# Side-chain swaps in a minibinder against methylenetetrahydrofolate reductase

The starting design is an 81-residue minibinder that lays its third helix, and part of its fourth, against a mostly helical surface of a bacterial methylenetetrahydrofolate reductase. Every structure and every effect on binding described here is computed, not measured.

Target: MRIRDRLDQKVPAMSFEFFPPKDEMGFWDLYRTIESLRPLRPDYVTVTYGAGGSTRRKTIELVSRIKSDIGLETMAHMTCVGATRDEIQTVLDELNRRGIENVLALRGDPPEGTDKFEAVEGGFRYASELVAFIKDRYRFCIGAACYPESHPESPSLRSDLDHLKRKVDAGTDFLISQLFFGNEDFYVFCERAQRIGIRVPIIAGIMPILSVRQIKRFTQMCGAKIPPDLRRRIEAVEDDPEAVRHIGMFHATRQCLDLIAHGVAGIHFYTLNRSTATRAIFQYLRTEQGGTAAP

Starting design: NSSSSFKISEKVLKFVENYFKDNKEVREKLLKFLKENKGSEDKDAFILKALFFLDELEKQGLLTDSQINAIIKILRKDMKQ

Predicted structure:
Amino acid sequence: MRIRDRLDQKVPAMSFEFFPPKDEMGFWDLYRTIESLRPLRPDYVTVTYGAGGSTRRKTIELVSRIKSDIGLETMAHMTCVGATRDEIQTVLDELNRRGIENVLALRGDPPEGTDKFEAVEGGFRYASELVAFIKDRYRFCIGAACYPESHPESPSLRSDLDHLKRKVDAGTDFLISQLFFGNEDFYVFCERAQRIGIRVPIIAGIMPILSVRQIKRFTQMCGAKIPPDLRRRIEAVEDDPEAVRHIGMFHATRQCLDLIAHGVAGIHFYTLNRSTATRAIFQYLRTEQGGTAAP
Amino acid sequence: NSSSSFKISEKVLKFVENYFKDNKEVREKLLKFLKENKGSEDKDAFILKALFFLDELEKQGLLTDSQINAIIKILRKDMKQ
Repeated sequence: MRIRDRLDQKVPAMSFEFFPPKDEMGFWDLYRTIESLRPLRPDYVTVTYGAGGSTRRKTIELVSRIKSDIGLETMAHMTCVGATRDEIQTVLDELNRRGIENVLALRGDPPEGTDKFEAVEGGFRYASELVAFIKDRYRFCIGAACYPESHPESPSLRSDLDHLKRKVDAGTDFLISQLFFGNEDFYVFCERAQRIGIRVPIIAGIMPILSVRQIKRFTQMCGAKIPPDLRRRIEAVEDDPEAVRHIGMFHATRQCLDLIAHGVAGIHFYTLNRSTATRAIFQYLRTEQGGTAAP
Repeated sequence: NSSSSFKISEKVLKFVENYFKDNKEVREKLLKFLKENKGSEDKDAFILKALFFLDELEKQGLLTDSQINAIIKILRKDMKQ
């Protein structure tokens, strides 16, 4: 199933993101996690792309086995950093041969400790070039990333939107946003994207804050803004991990309910391979709000 | 993911009966909710249902923020056992 075709039929589409585990035991734990989500009927699941050739093979194997063995639709992440066109084409050929229909086209981050990363000779510099390459040679449904919040290092919001427009025009079928904690940032972003002619569906990326440690990590790594009221409530109970967890889960669930009420195309959960909080949120959305959605 | 059912203890039910002794409507709604959701779900699923139930009662003017915090505190204590 092409994810874009699902987005054209009914909204919201619901999905979960995972990354390849390091070893075989982690692989089986992840299988159990994904199997526990299957009764809630996610529309698809995604698997991130690791650096290096050996982690590329793990991503291909994992998405293929999820689709064939579990029976859930999948999307493979594809990054172009550190890879030649031929290396990327080899991976895309294998994904196609295995019957994978959906890819998320990403540039990828430069290696840790560097602030600038040049493309490998014979590779791509931008995700838009990767999108064009895939579109020209394959029939994949192509997702791409978008960023509701301005990064502090961005030259301008308009420049970011112009780059996004070029990526969409290159053949992107839908967008998944970076995580955000204030829904107004997402709505303003979607309005601005529409004004410059971006017509593809935009899926909201959601991650609950489940610990105080995550606040520091996500504000530092992603530049994500934490709403001041949410930050104060979490900090007021920082010595009680369960209270922090419950505040974060409640906030994320309210985000999702508000997004659904605004007709969002989809909700995509960033799980970090841990499922109990995101599964509980998804269960609430499916059964307590959607379980009464019988015709 | 380790999913296990948990059961609300009698301590929580007694707390609600005593704390809302003078408010029959709220007491009955809370006891009904707690009894209907007593032991069929994991802790994360239960606490979300509870948080949204309490939020709805607050919107109706039936609970104050301090009353909600008291209920959540006893629920968290019970869930740690």

Residues numbered above 200 belong to the target, and all others named here to the binder. In the middle of the interface, L48, L51 and F52 cover a hydrophobic patch that includes M249, F250, I281 and Y284. On its borders, D44 forms a salt bridge with R245, and R76 reaches A243 and H246. Each variant is made from, and compared with, the best design so far, called the parent sequence.

1. What happens if we reverse a charge in a loop, with E to K at position 41? The variant ranks about level with the parent sequence and is not kept. E41 only grazes Q283, and K41 finds no lasting partner, so the target seems indifferent to the charge here.

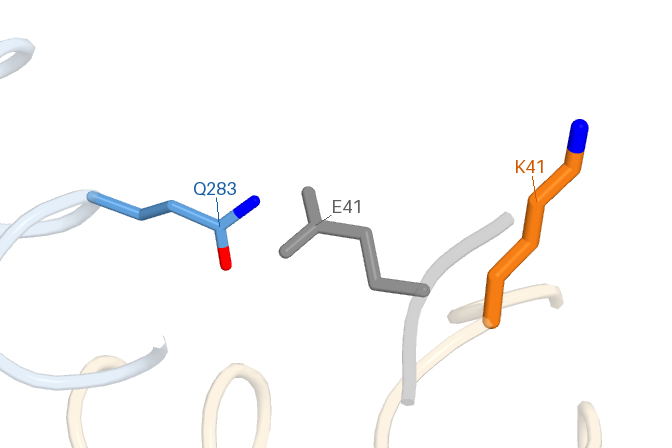
E to K at position 41 beside Q283, with the old side chain in gray, the new one in orange and the target in blue. Throughout, dashed lines are the polar contacts of just the one model drawn; the text counts only contacts that most of the models share.

2. What about two swaps in helix 3, K to H at position 49 and F to V at position 52? This variant scores below the parent sequence. K49 lies against Y284, while F52 spans F250, T253, R254, L257 and Y284. The variant cannot be placed reliably, so its contacts are unknown. Valine may be too short for that surface, but either swap could be responsible.

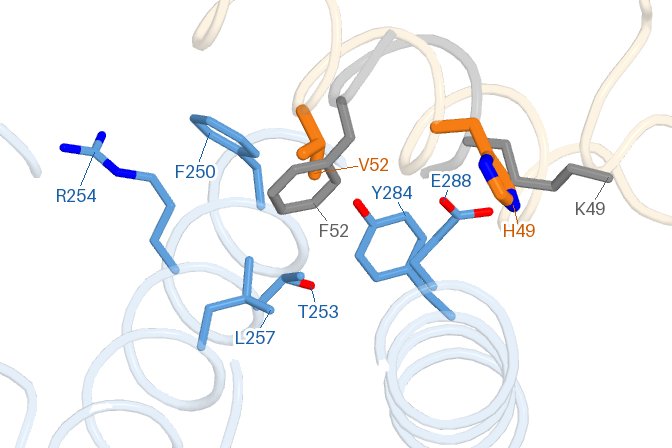
K to H at position 49 and F to V at position 52, near target residues F250, T253, R254, L257 and Y284.

3. And if the only swap is F to M at position 52? The result is a better predicted binder, and it becomes the parent sequence. M52 keeps F250, T253 and Y284 while giving up R254 and L257. A flexible hydrophobic chain plausibly settles between the target's aromatic residues more easily than a rigid ring, even though it touches less.

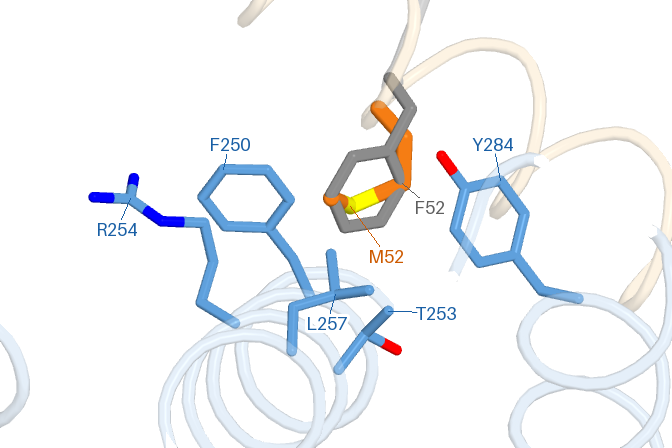
F to M at position 52, among target residues F250, T253, R254, L257 and Y284.

4. How does helix 4 respond to R to A at position 76? The variant ranks lower. Arginine rests on A243 and H246 and hydrogen-bonds to the latter, whereas alanine meets E242 and A243. New contacts appear elsewhere, including a salt bridge from E58 to R233, but L48 loses M249 and A280. A long side chain here may help seat the whole binder.

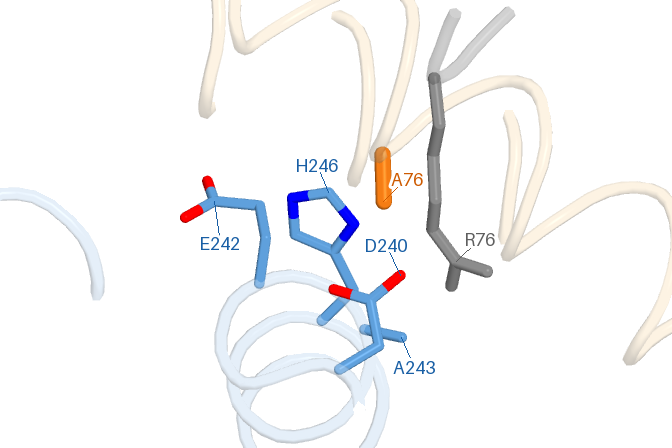
R to A at position 76, with target residues D240, E242, A243 and H246.

5. Suppose we combine D to M at position 44 with I to Y at position 47: what follows? The variant scores far below the parent sequence, and no dependable arrangement of the complex emerges. Methionine cannot replace the salt bridge from D44 to R245 or its hydrogen bond to T276, and tyrosine may crowd H246, where I47 sits. This pair does not separate the two explanations.

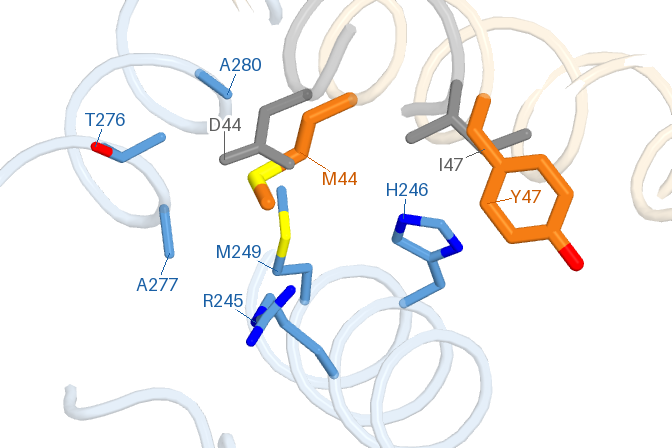
D to M at position 44 and I to Y at position 47, near target residues R245, H246, M249 and T276.

6. What does I to F at position 68 do? It ranks higher and is carried forward. I68, in helix 4, has no stable contact with the target, and the larger ring just reaches F250. It may extend the hydrophobic interface, although so light a touch hardly explains the gain.

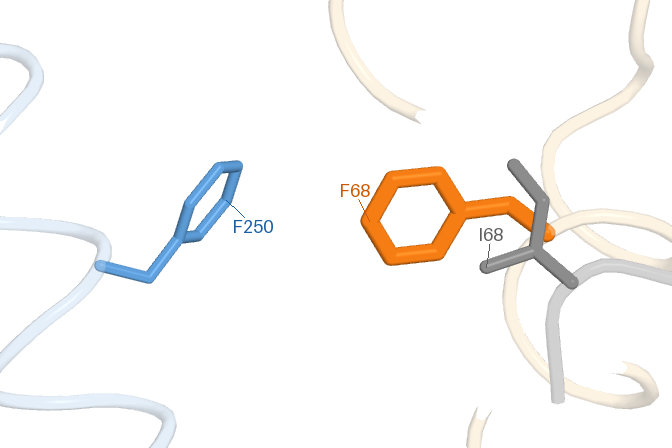
I to F at position 68, next to target residue F250.

7. Where does D to A at position 44 land? Far below the parent sequence. Aspartate pairs with R245 and lies against M249, while alanine merely brushes M249, T276 and A280. This single swap shows that position 44 matters, probably through its negative charge, which the methionine of variant 5 also lacks.

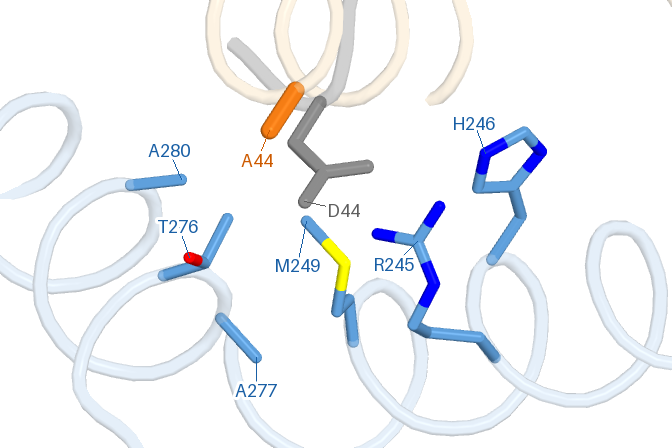
D to A at position 44, with target residues R245, M249, T276 and A280.

8. What would you expect from I to M at position 47 together with L to T at position 51? The pair scores above the parent sequence, and both swaps are kept. M47 stays against H246, and T51 retains leucine's contact with F250 but not with H246. Elsewhere, R233 gains salt bridges from E58 and D65 and a contact from F68. The swaps may let the binder settle toward R233, though neither can be credited alone.

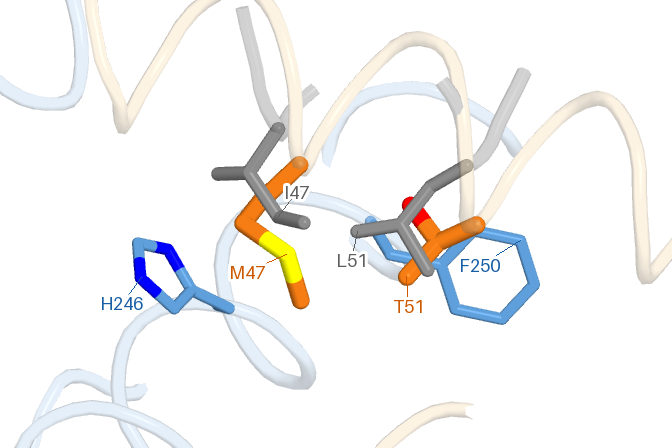
I to M at position 47 and L to T at position 51, beside target residues H246 and F250.

9. How does the interface take L to R at position 48? This variant is a far poorer predicted binder. L48 nestles among T253, I281 and Y284, and with arginine there the binder has no trustworthy placement. The likely reason is the cost of burying a long, charged side chain in a largely nonpolar site.

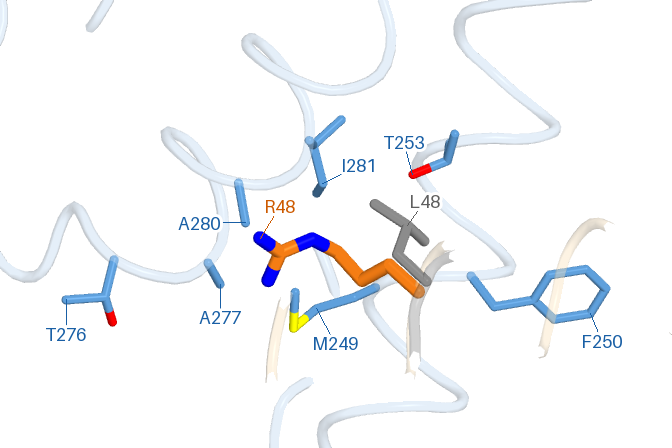
L to R at position 48, with the variant laid onto the parent sequence's pose, near target residues M249, F250, T253 and I281.

10. What comes of R to L at position 76? The ranking is essentially unchanged, and arginine stays. Leucine keeps E242 and A243 and adds H246, while N69 picks up V237. Against that, the salt bridges from R76 and K80 to D240 are among the contacts lost. Since alanine ranks lower here and leucine does not, bulk seems to count for more than charge.

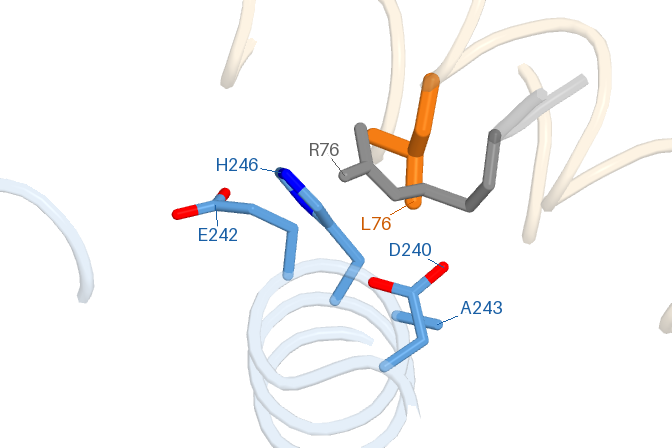
R to L at position 76, with target residues D240, E242, A243 and H246.

11. What if a charged residue in helix 4 turns hydrophobic, with D to L at position 65? The variant ranks higher and becomes the parent sequence. The salt bridge to R233 gives way to leucine lying against the same residue, and F68 loses its contact there. Arginine has a hydrocarbon stem beneath its charged tip, and covering it may be worth more than an ion pair that competes with water.

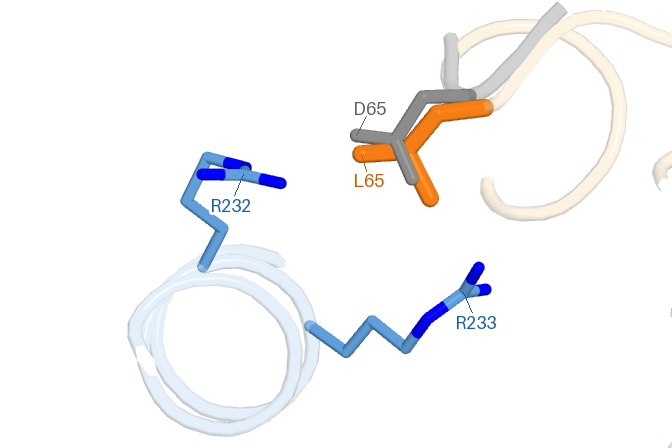
D to L at position 65, beside target residues R232 and R233.

12. In this new background, how does M to F at position 52 fare? It scores far below the parent sequence. The ring touches everything methionine does, plus L257, and L48 gains M249 and F250, but F68 comes away from F250. The ring may disturb how the two helices share that residue. As in variant 3, touching more of the target does not mean ranking higher.

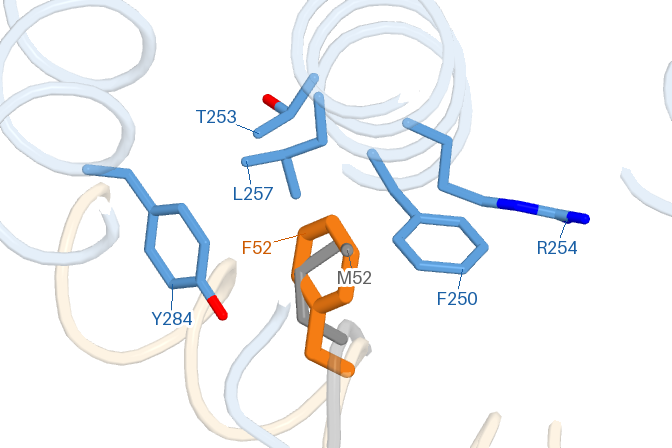
M to F at position 52, among target residues F250, T253, R254, L257 and Y284.

13. What is the effect of K to L at position 49? It gives a poorer predicted binder. Both side chains lean on Y284, so the contacts do not explain the drop. Lysine may simply suit this spot, offering a carbon chain to the ring and a charged tip to water.

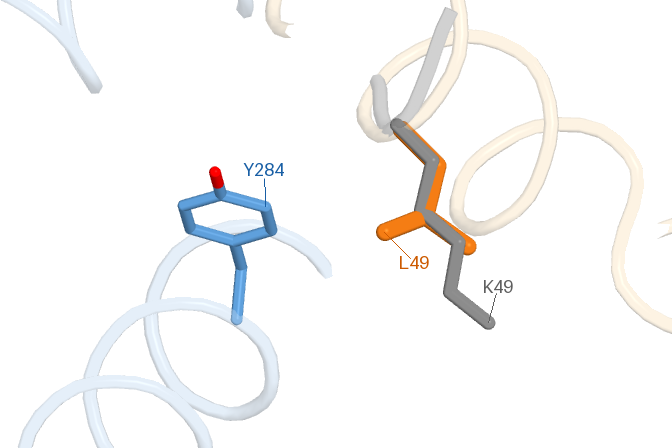
K to L at position 49, next to target residue Y284.

14. With L65 in place, what does R to L at position 76 do? Again it scores about the same, and it is not adopted. Leucine trades the D240 salt bridge for contact with H246, while L65 gains R232 and N69 gains V237. The gains and the loss appear to cancel.

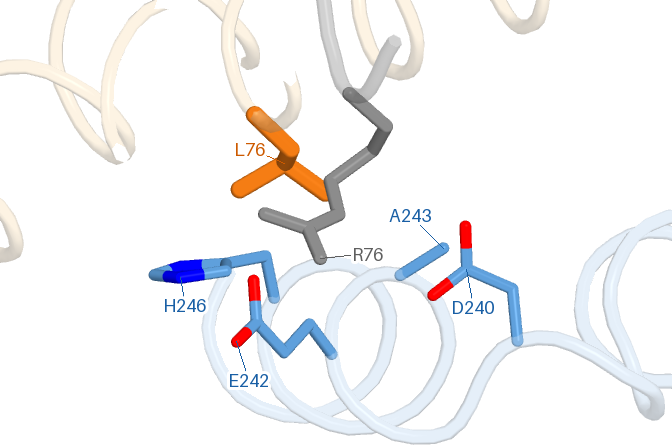
R to L at position 76, near target residues D240, E242, A243 and H246.

15. What happens when A to G at position 45 accompanies M to F at position 52? The variant ranks lower. A45 has no regular partner, glycine only skims Y284, and F52 again adds L257. T51 gains a hydrogen bond to H246 and D55 a salt bridge to R233, but D44 loses R245 and M249, and L48 loses T253. Variant 12 makes phenylalanine the likely cause, though the drop is smaller with glycine present.

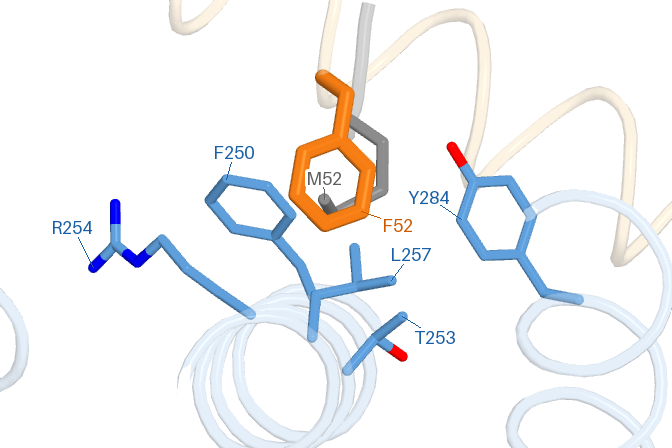
M to F at position 52, with target residues F250, T253, R254, L257 and Y284.

16. How about N to D at position 69, which adds a charge at nearly constant size? It scores below the parent sequence. Asparagine lightly touches A236, and aspartate holds no contact. The binder shifts, gaining contacts at D44 and L48 while E58 and L65 lose R233 and F68 loses I247. A peripheral residue can apparently influence how its neighbours sit.

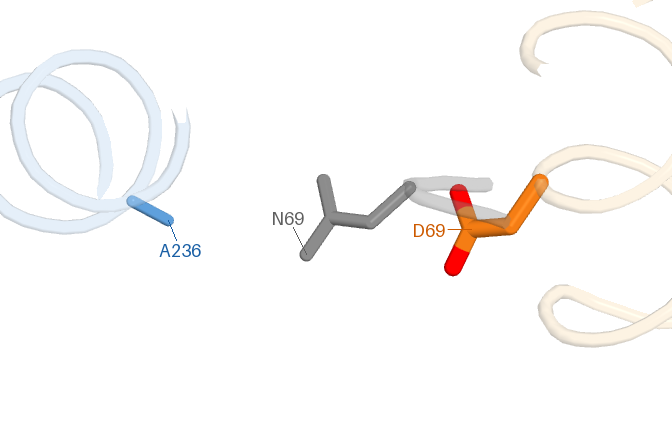
N to D at position 69, beside target residue A236.

17. What do K to R at position 59 and Q to D at position 67 do together? The variant ranks alongside the parent sequence, which stays as it is. Neither position engages the target steadily before or after, which probably explains the tolerance.

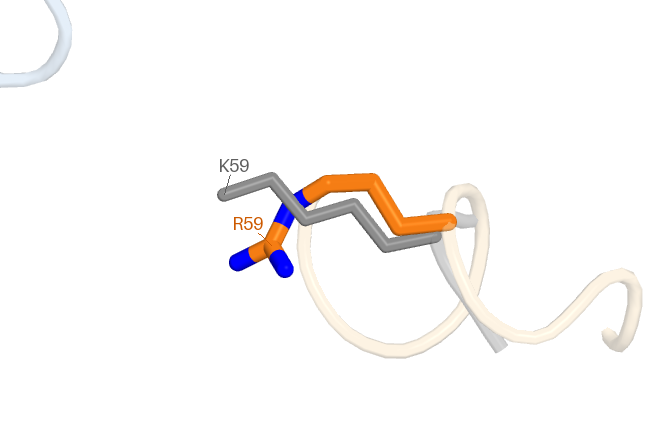
K to R at position 59, with no target residue near enough to draw.

The best design overall is variant 11, which carries M47, T51, M52, L65 and F68. It ranks far higher than the starting design, and its interface is predicted with confidence.

Final design: NSSSSFKISEKVLKFVENYFKDNKEVREKLLKFLKENKGSEDKDAFMLKATMFLDELEKQGLLTLSQFNAIIKILRKDMKQ

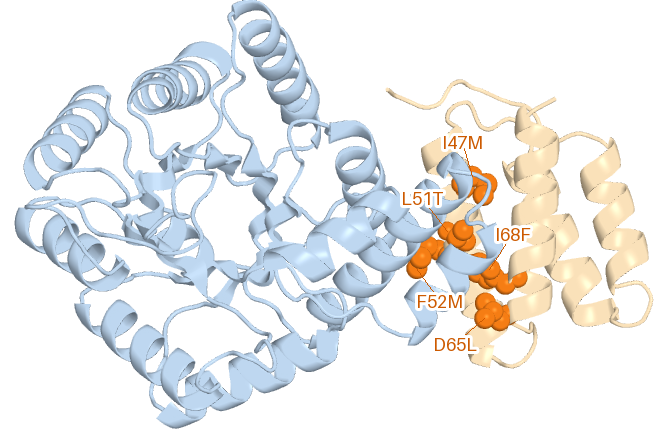
The whole final complex, with the target in pale blue, the binder in pale orange and the side chains that differ from the start as orange spheres.

So what does this target want from a binder? The predictions favor a hydrophobic centre on helix 3, with leucine at position 48 against T253, I281 and Y284, and flexible methionine at position 52 against F250, T253, R254 and Y284. Beside that centre they favor aspartate at position 44, paired with R245, and lysine at position 49, along Y284. M47 and T51, supported only as a pair, meet H246 and F250. D55 and E58 form modelled salt bridges with R254 and R233, though no swap tests them.

On helix 4, the predictions favor leucine at position 65 against R233 and phenylalanine at position 68 against I247 and F250. Position 76 appears to need a sizeable side chain over E242 and A243: either arginine, which joins K80 in pairing with D240, or leucine. Positions 41, 59 and 67 tolerate the swaps tried. The predictions argue most strongly against arginine at position 48, losing the aspartate at 44 and returning phenylalanine to 52, and they also disfavor leucine at 49, aspartate at 69 and alanine at 76.